Antibody variants against a YpoC-like domain

An aspartate sits in a long loop of the target, a YpoC-like domain-containing protein from Bacillaceae, offering its backbone for hydrogen bonding. The starting antibody Fv spans this loop and the neighbouring helices.

Target: MNDQSMTASDLLEEWNGMKAQLEDVFRKREQKNAKLLMEKGIALFNQFLNIANDLDVSIGKVISYDELDVKPVNLKERLEFIISRPHLYHSYRQLSELMIELQKLYVKNELIKKSSSRKS

Starting design: VH: EVQLLESGGGLVQPGGSLRLSCAASGFTFDDYIMSWVRQAPGKGLEWVSSIIQTGTRKYYADSVKGRFTISRDNSKNTLYLQMNSLRAEDTAVYYCARLGYLYFDDVNDKPVWGQGTTVTVSS VL: QAVLTQPASLSASPGASASLTCTLRSGIRVRKSLIYWYQQKPGSPPQYLLRYFSDSIKQQGSGVPSRFSGSKDASANAGILLISGLQSEDEADYYCMIIRHFRMVFGGGTKLTVL

Backbone model:
Amino acid sequence: MNDQSMTASDLLEEWNGMKAQLEDVFRKREQKNAKLLMEKGIALFNQFLNIANDLDVSIGKVISYDELDVKPVNLKERLEFIISRPHLYHSYRQLSELMIELQKLYVKNELIKKSSSRKS
Amino acid sequence: EVQLLESGGGLVQPGGSLRLSCAASGFTFDDYIMSWVRQAPGKGLEWVSSIIQTGTRKYYADSVKGRFTISRDNSKNTLYLQMNSLRAEDTAVYYCARLGYLYFDDVNDKPVWGQGTTVTVSS
Amino acid sequence: QAVLTQPASLSASPGASASLTCTLRSGIRVRKSLIYWYQQKPGSPPQYLLRYFSDSIKQQGSGVPSRFSGSKDASANAGILLISGLQSEDEADYYCMIIRHFRMVFGGGTKLTVL
């Protein structure tokens, strides 16, 4: 297992734990807590996006959509909607879809890298 | 004010053990990846270990793997380094470092280091 | 090959500029790296100076004068710390650092002498 794969696994594990909390706060209509948790979820997505694109994971935000080789379709429009309305349940659902899509793209891209990588 | 205060350094014989502590204040400790960095006399900076926010993932330099254990107690805002099977080459000043990663905030995302605690391994 | 390579020493005159380089190992692209810079004076802990990814993603450390700035030289695969208007108090050791997979990776440091 390479170091980048372990890092992505750590982020996904944290996201999966947060999903239960997000479902609970949205069910209870705790908008302030939902916004706070959503901001953390957005940061996790951005860091996963950085990992998938071989960028420093500590950056924590999208630097340029044009610099991204690996990204979900219509990422800019979808992510900017989520960032502008983090308190909405619809935004949480869209963030969840982005996470799933990015995970699939990441796995696909890692398979391509492994088929062409040198062993060390 | 964001502060990190290391303690627990001292003189120990080769093969001995020490436990370092780092008390954190002035920030939400749970939000940050924390690290230990050391500097041997007259040498450069060497990363030792990192621990993520929940404490469930830990990373070690090859030079300390199997001998050192990083941990954190988020209820006490404290980072630890358990050092076992100490060697002369472990002699260094040990710094606690805040490695902001998962939650961005311009004010809270700056690296912060403690003043260090000295570990001397000598017979 | 070391992950980050810094020249061991550099000298410059007061009032001049010093350009400190931090060269990344082949296979690590400086364009995709966030470069941290630290200053260390004898007997003191390292002090965070700044970090640089791009002109739009950078951060100056608290109280760090604007005469300290970061940049990159993509053709050399290197991060650059520029210190303009050198003062005697700028004489120190300077370290670059990057974070890879939750690991802090330091350069060997450059001793800057202000003559």

All structures and binding outcomes here are computed, not measured. Antibody residues are marked HC (heavy chain) or LC (light chain), unmarked residues are the target's, and numbering is sequential along each chain. Each mutant is made from, and compared with, the baseline: the best design so far.

What does LC K32H do in CDR-L1? Predicted affinity decreases. The lysine lies against Asp54 and Leu55 and hydrogen-bonds to the backbones of Asn53 and Asp56. The mutant cannot be placed reliably; perhaps histidine lacks the reach to follow this loop.

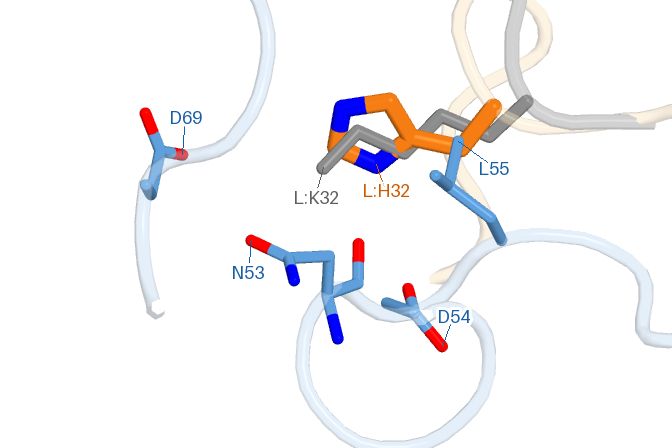
LC K32H, with the old side chain gray, the new one orange, and target residues Asn53, Asp54, Leu55 and Asp69 blue. Dashes in these pictures mark polar contacts in a single prediction; only those that persist from model to model count as bonds in the text.

How does nearby LC L34D fare? Predicted affinity increases, making this the baseline. Leucine rests on Asp56 and Ile59, whereas aspartate touches Val57 and still bonds to Asp56 through its backbone. LC Ser33 gains a hydrogen bond to Asp56, though HC Asp31 loses its salt bridge to Lys40. The smaller, polar residue may let the loops settle together.

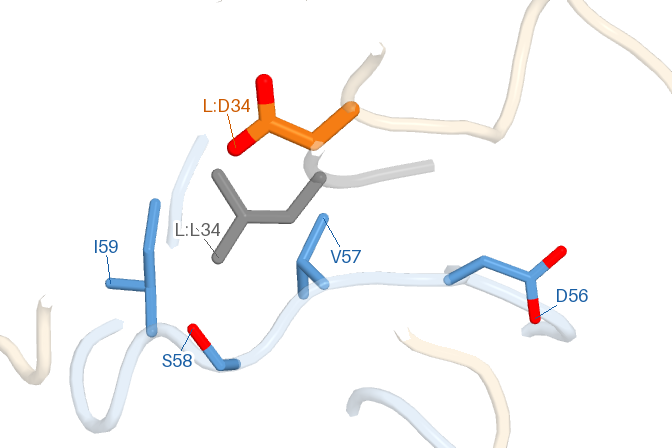
LC L34D beside Asp56, Val57, Ser58 and Ile59.

What follows from LC D34V with LC F53W? Predicted affinity is far lower, and no dependable pose emerges. Valine replaces the aspartate beside Asp56 and Val57, while tryptophan enlarges a CDR-L2 ring lying on Leu55, Val57 and Ile63. Lost polarity or added bulk could be responsible.

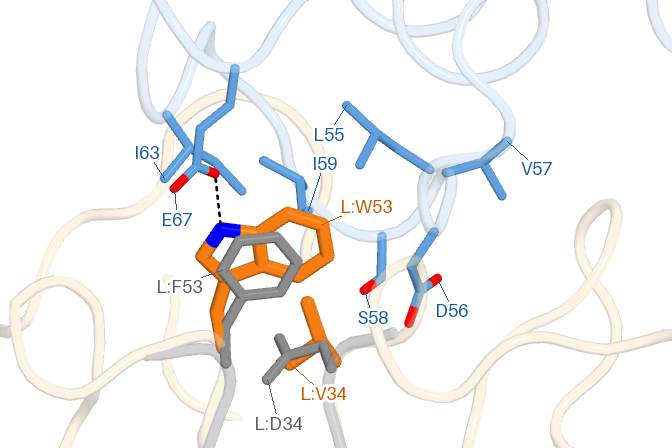
LC D34V and LC F53W near Leu55, Asp56, Val57 and Ile63.

What if HC I52H accompanies LC K32H? Predicted affinity decreases sharply, leaving the pose uncertain. The CDR-H2 isoleucine only grazes Glu14, while the baseline lysine holds the loop and also pairs with Asp69. LC K32H was unfavorable alone, but the baseline has since changed, so the steeper fall cannot be pinned on HC His52.

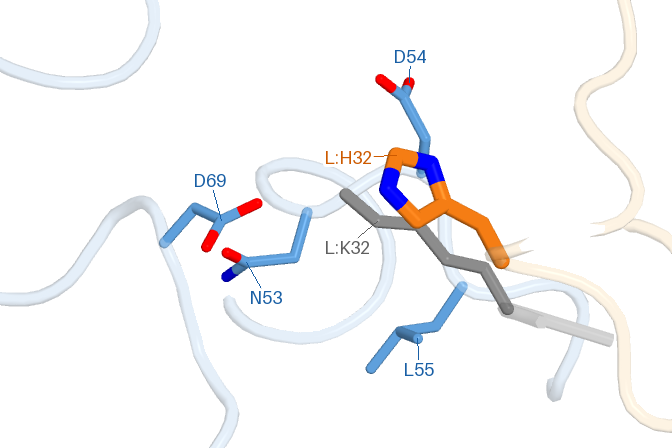
LC K32H among Asn53, Asp54, Leu55 and Asp69.

Where do HC D105F and LC I57D lead? Predicted affinity is higher, and both are kept. In CDR-H3, an aspartate without a steady partner becomes a phenylalanine lying against Ser58, Gly60 and Lys61. In CDR-L2, contact with Ile63 gives way to a salt bridge with Lys61. LC Asp34 also gains hydrogen bonding to Ser58. Either change could supply the benefit.

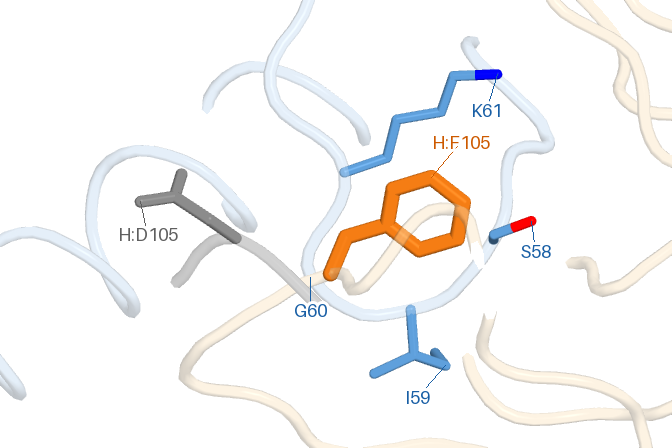
HC D105F near Ser58, Gly60 and Lys61, with the old binder laid onto the new pose.

How do HC Y59V and HC Y103I compare? Predicted affinity is much lower. The first trades a hydrogen bond to Asp10 for contact with Asp3, and the second leaves Lys40 and Ala43 for Glu39. The antibody shifts, and LC Asp34 loses its bonding to Ser58, suggesting that one or both tyrosines help set the pose.

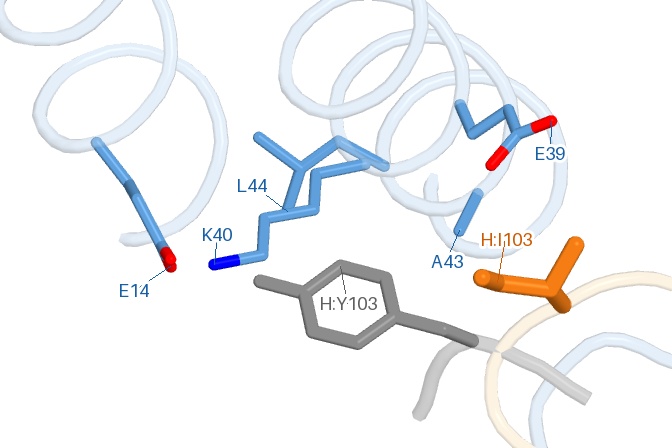
HC Y103I beside Glu39, Lys40 and Ala43.

What comes of HC Y101S with LC I28F? Predicted affinity increases, and both join the baseline. Before and after, the HC position only brushes Ile59 and Gly60, and the LC position Asp56. HC Tyr103 loses its packing against Ala43. These contacts do not explain the gain.

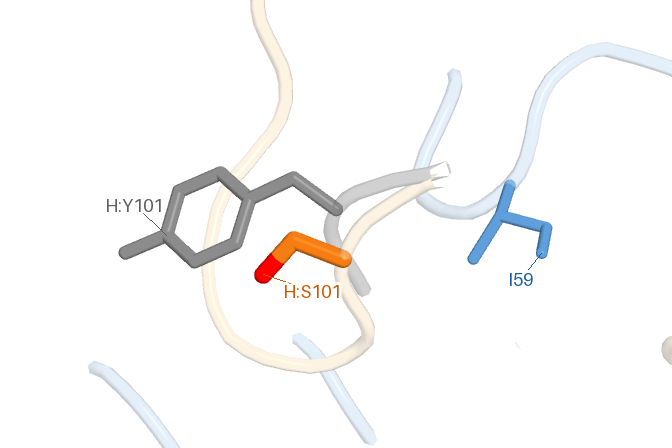
HC Y101S next to Ile59.

What happens with HC I52R and HC G100I? Predicted affinity decreases greatly. Arginine replaces packing on Glu14 with salt bridges to Asp10 and Glu14, and HC Ile100 presses on Ile59, which glycine hardly reached. However, HC Ile33 loses Ile59, LC Ile98 loses Asp56, and LC Asp34 loses a hydrogen bond to Ser58. The added bulk may unsettle the loop.

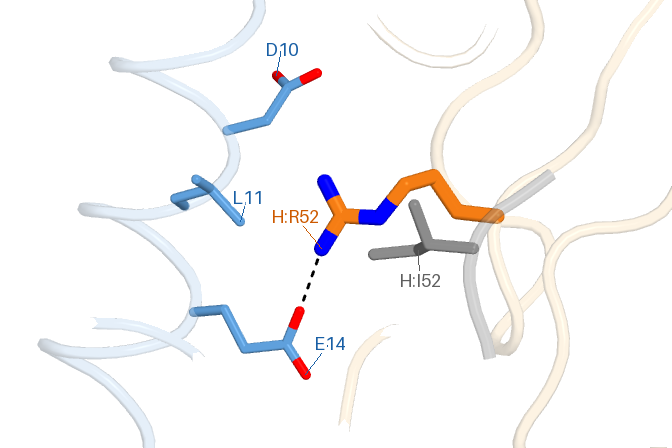
HC I52R with Asp10, Leu11 and Glu14.

What about LC D34N with LC D57E? Predicted affinity is far lower, and the pose moves. Glutamate preserves its position's salt bridge to Lys61. Asparagine, though, gives up the Lys61 salt bridge and Ser58 hydrogen bonds of LC Asp34. That points to the missing charge, although neither change is tested alone.

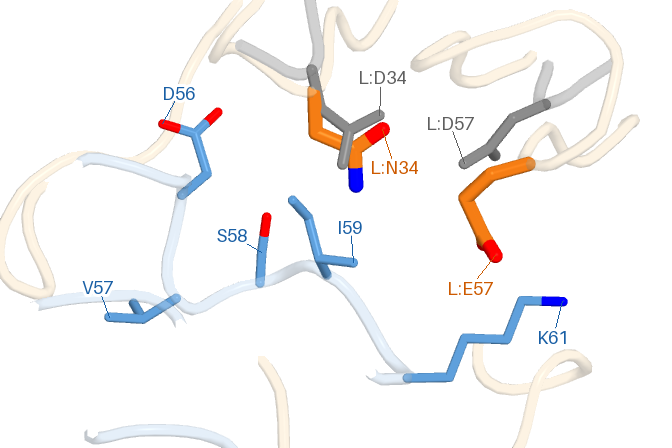
LC D34N and LC D57E around Asp56, Ser58 and Lys61.

How does the design respond to HC F105Q and LC H101R? Predicted affinity is about the same, so the baseline stays. Glutamine touches Val62 instead of Ser58, Gly60 and Lys61. In CDR-L3, arginine exchanges Asp3, Gln4 and Thr7 for Met6, Ile51 and a salt bridge to Asp54. Gains and losses may cancel.

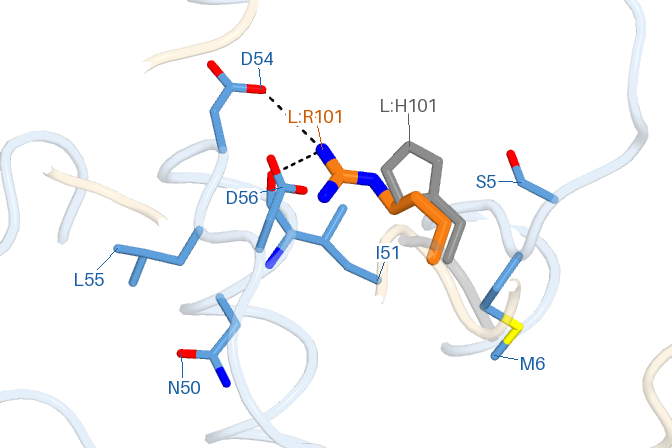
LC H101R near Met6, Ile51 and Asp54.

What do LC S33N and LC Y36T bring? Predicted affinity decreases. Asparagine sits against Asp56, which serine only skimmed, but threonine loses the tyrosine's hydrogen bond to Ser58. Its hydroxyl is probably held too far away.

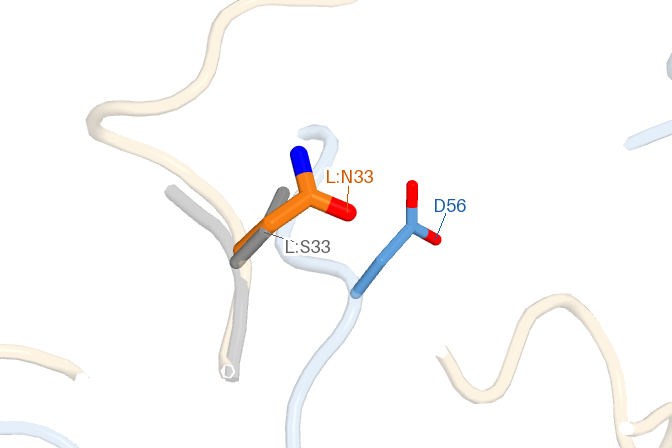
LC S33N beside Asp56.

And if LC S33N is paired with HC Y103E? Predicted affinity is much lower, with no trustworthy pose. The tyrosine lay against Lys40, while the serine scarcely met Asp56. Losing the ring or placing an acid near Glu39 may be costly, but the asparagine could contribute.

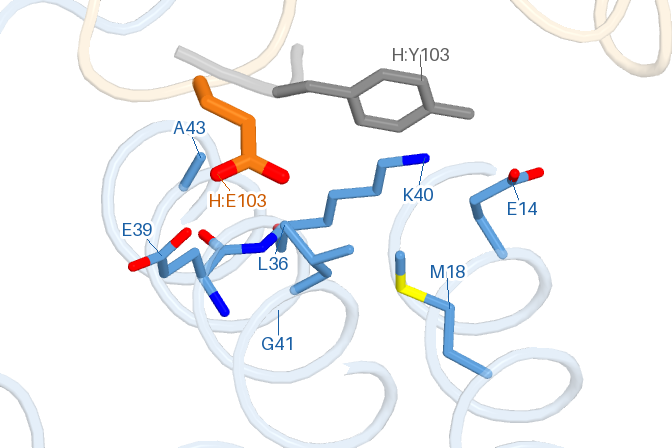
HC Y103E near Glu39, Lys40 and Ala43, with the mutant overlaid on the earlier pose.

What results from HC S101D with LC S33D? Predicted affinity decreases steeply. The HC serine lightly touches Ile59 and Gly60, and the LC serine Asp56. Burying a charge by Ile59 or repelling Asp56 are plausible causes, though the mutant's placement is too uncertain to tell.

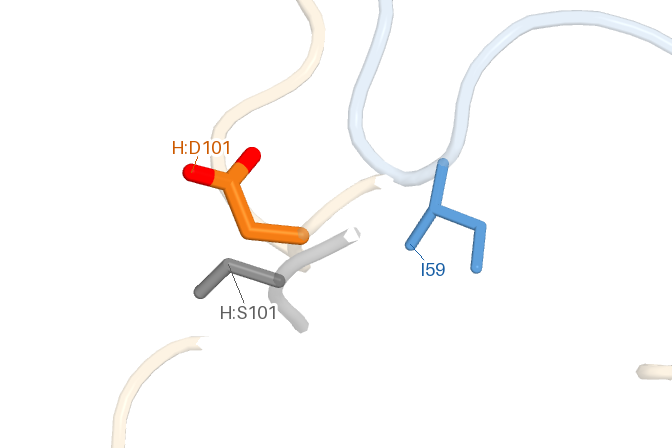
HC S101D beside Ile59, with the mutant overlaid on the earlier pose.

How does HC G100I fare alongside LC D34W? Predicted affinity is far lower. Isoleucine adds packing against Ser58 and Ile59. Tryptophan also meets Ile59 and keeps a backbone bond to Asp56, but forfeits the aspartate's links to Ser58 and Lys61. Extra nonpolar contact seems a poor substitute, and either change might crowd the loop.

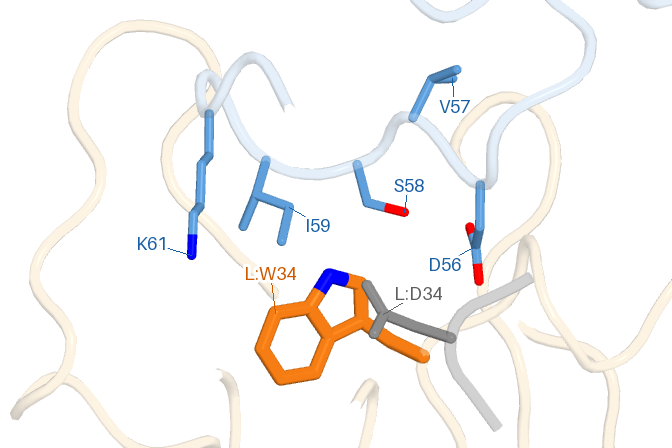
LC D34W among Asp56, Ser58, Ile59 and Lys61.

What is the effect of HC F104M with LC F28S? Predicted affinity increases, and both are kept. Methionine grazes Ala43, as phenylalanine did, and now Gly60; the LC position stays marginal to Asp56. HC Phe105 moves from Gly60 and Lys61 onto helical Ile42, Ala43 and Asn46, so the benefit may be indirect.

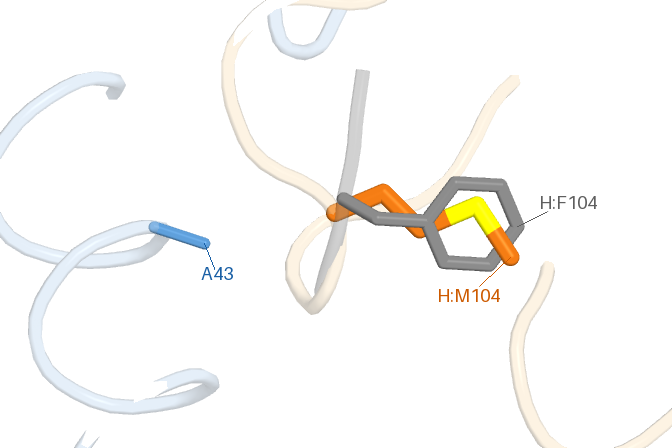
HC F104M next to Ala43.

This last mutant is the best overall, with predicted affinity far higher than the start and a confidently modelled interface. Relative to the start, it carries HC Y101S, F104M and D105F, and LC I28S, L34D and I57D.

Final design: VH: EVQLLESGGGLVQPGGSLRLSCAASGFTFDDYIMSWVRQAPGKGLEWVSSIIQTGTRKYYADSVKGRFTISRDNSKNTLYLQMNSLRAEDTAVYYCARLGSLYMFDVNDKPVWGQGTTVTVSS VL: QAVLTQPASLSASPGASASLTCTLRSGSRVRKSDIYWYQQKPGSPPQYLLRYFSDSDKQQGSGVPSRFSGSKDASANAGILLISGLQSEDEADYYCMIIRHFRMVFGGGTKLTVL

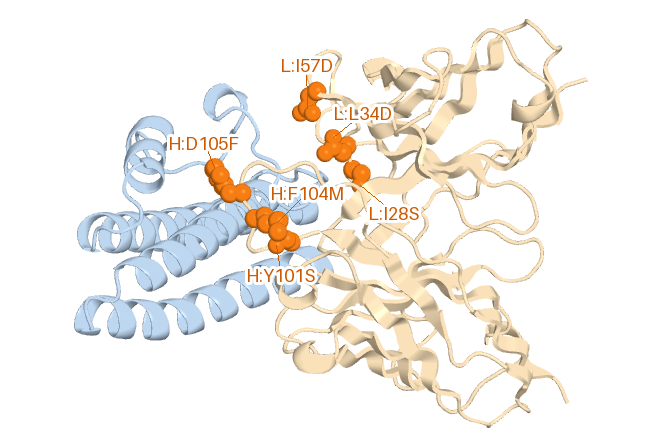
The final complex, with the target pale blue, the antibody pale orange and side chains that differ from the start as orange spheres.

The predictions favor a polar grip on the target's loop: a long lysine at LC 32 along Asn53 to Asp56, aspartate at LC 34 for Ser58 and Lys61, tyrosine at LC 36 reaching Ser58, and aspartate at LC 57 facing Lys61. On the helices they favor aromatics, with HC Tyr59 at Asp10, HC Tyr103 on Lys40 and HC Phe105 against Ile42 and Ala43. They disfavor histidine at LC 32, uncharged residues at LC 34, added bulk at HC 52 and HC 100, and acids at HC 101, HC 103 and LC 33. Only LC K32H and LC L34D were tested alone, so the other preferences are less certain.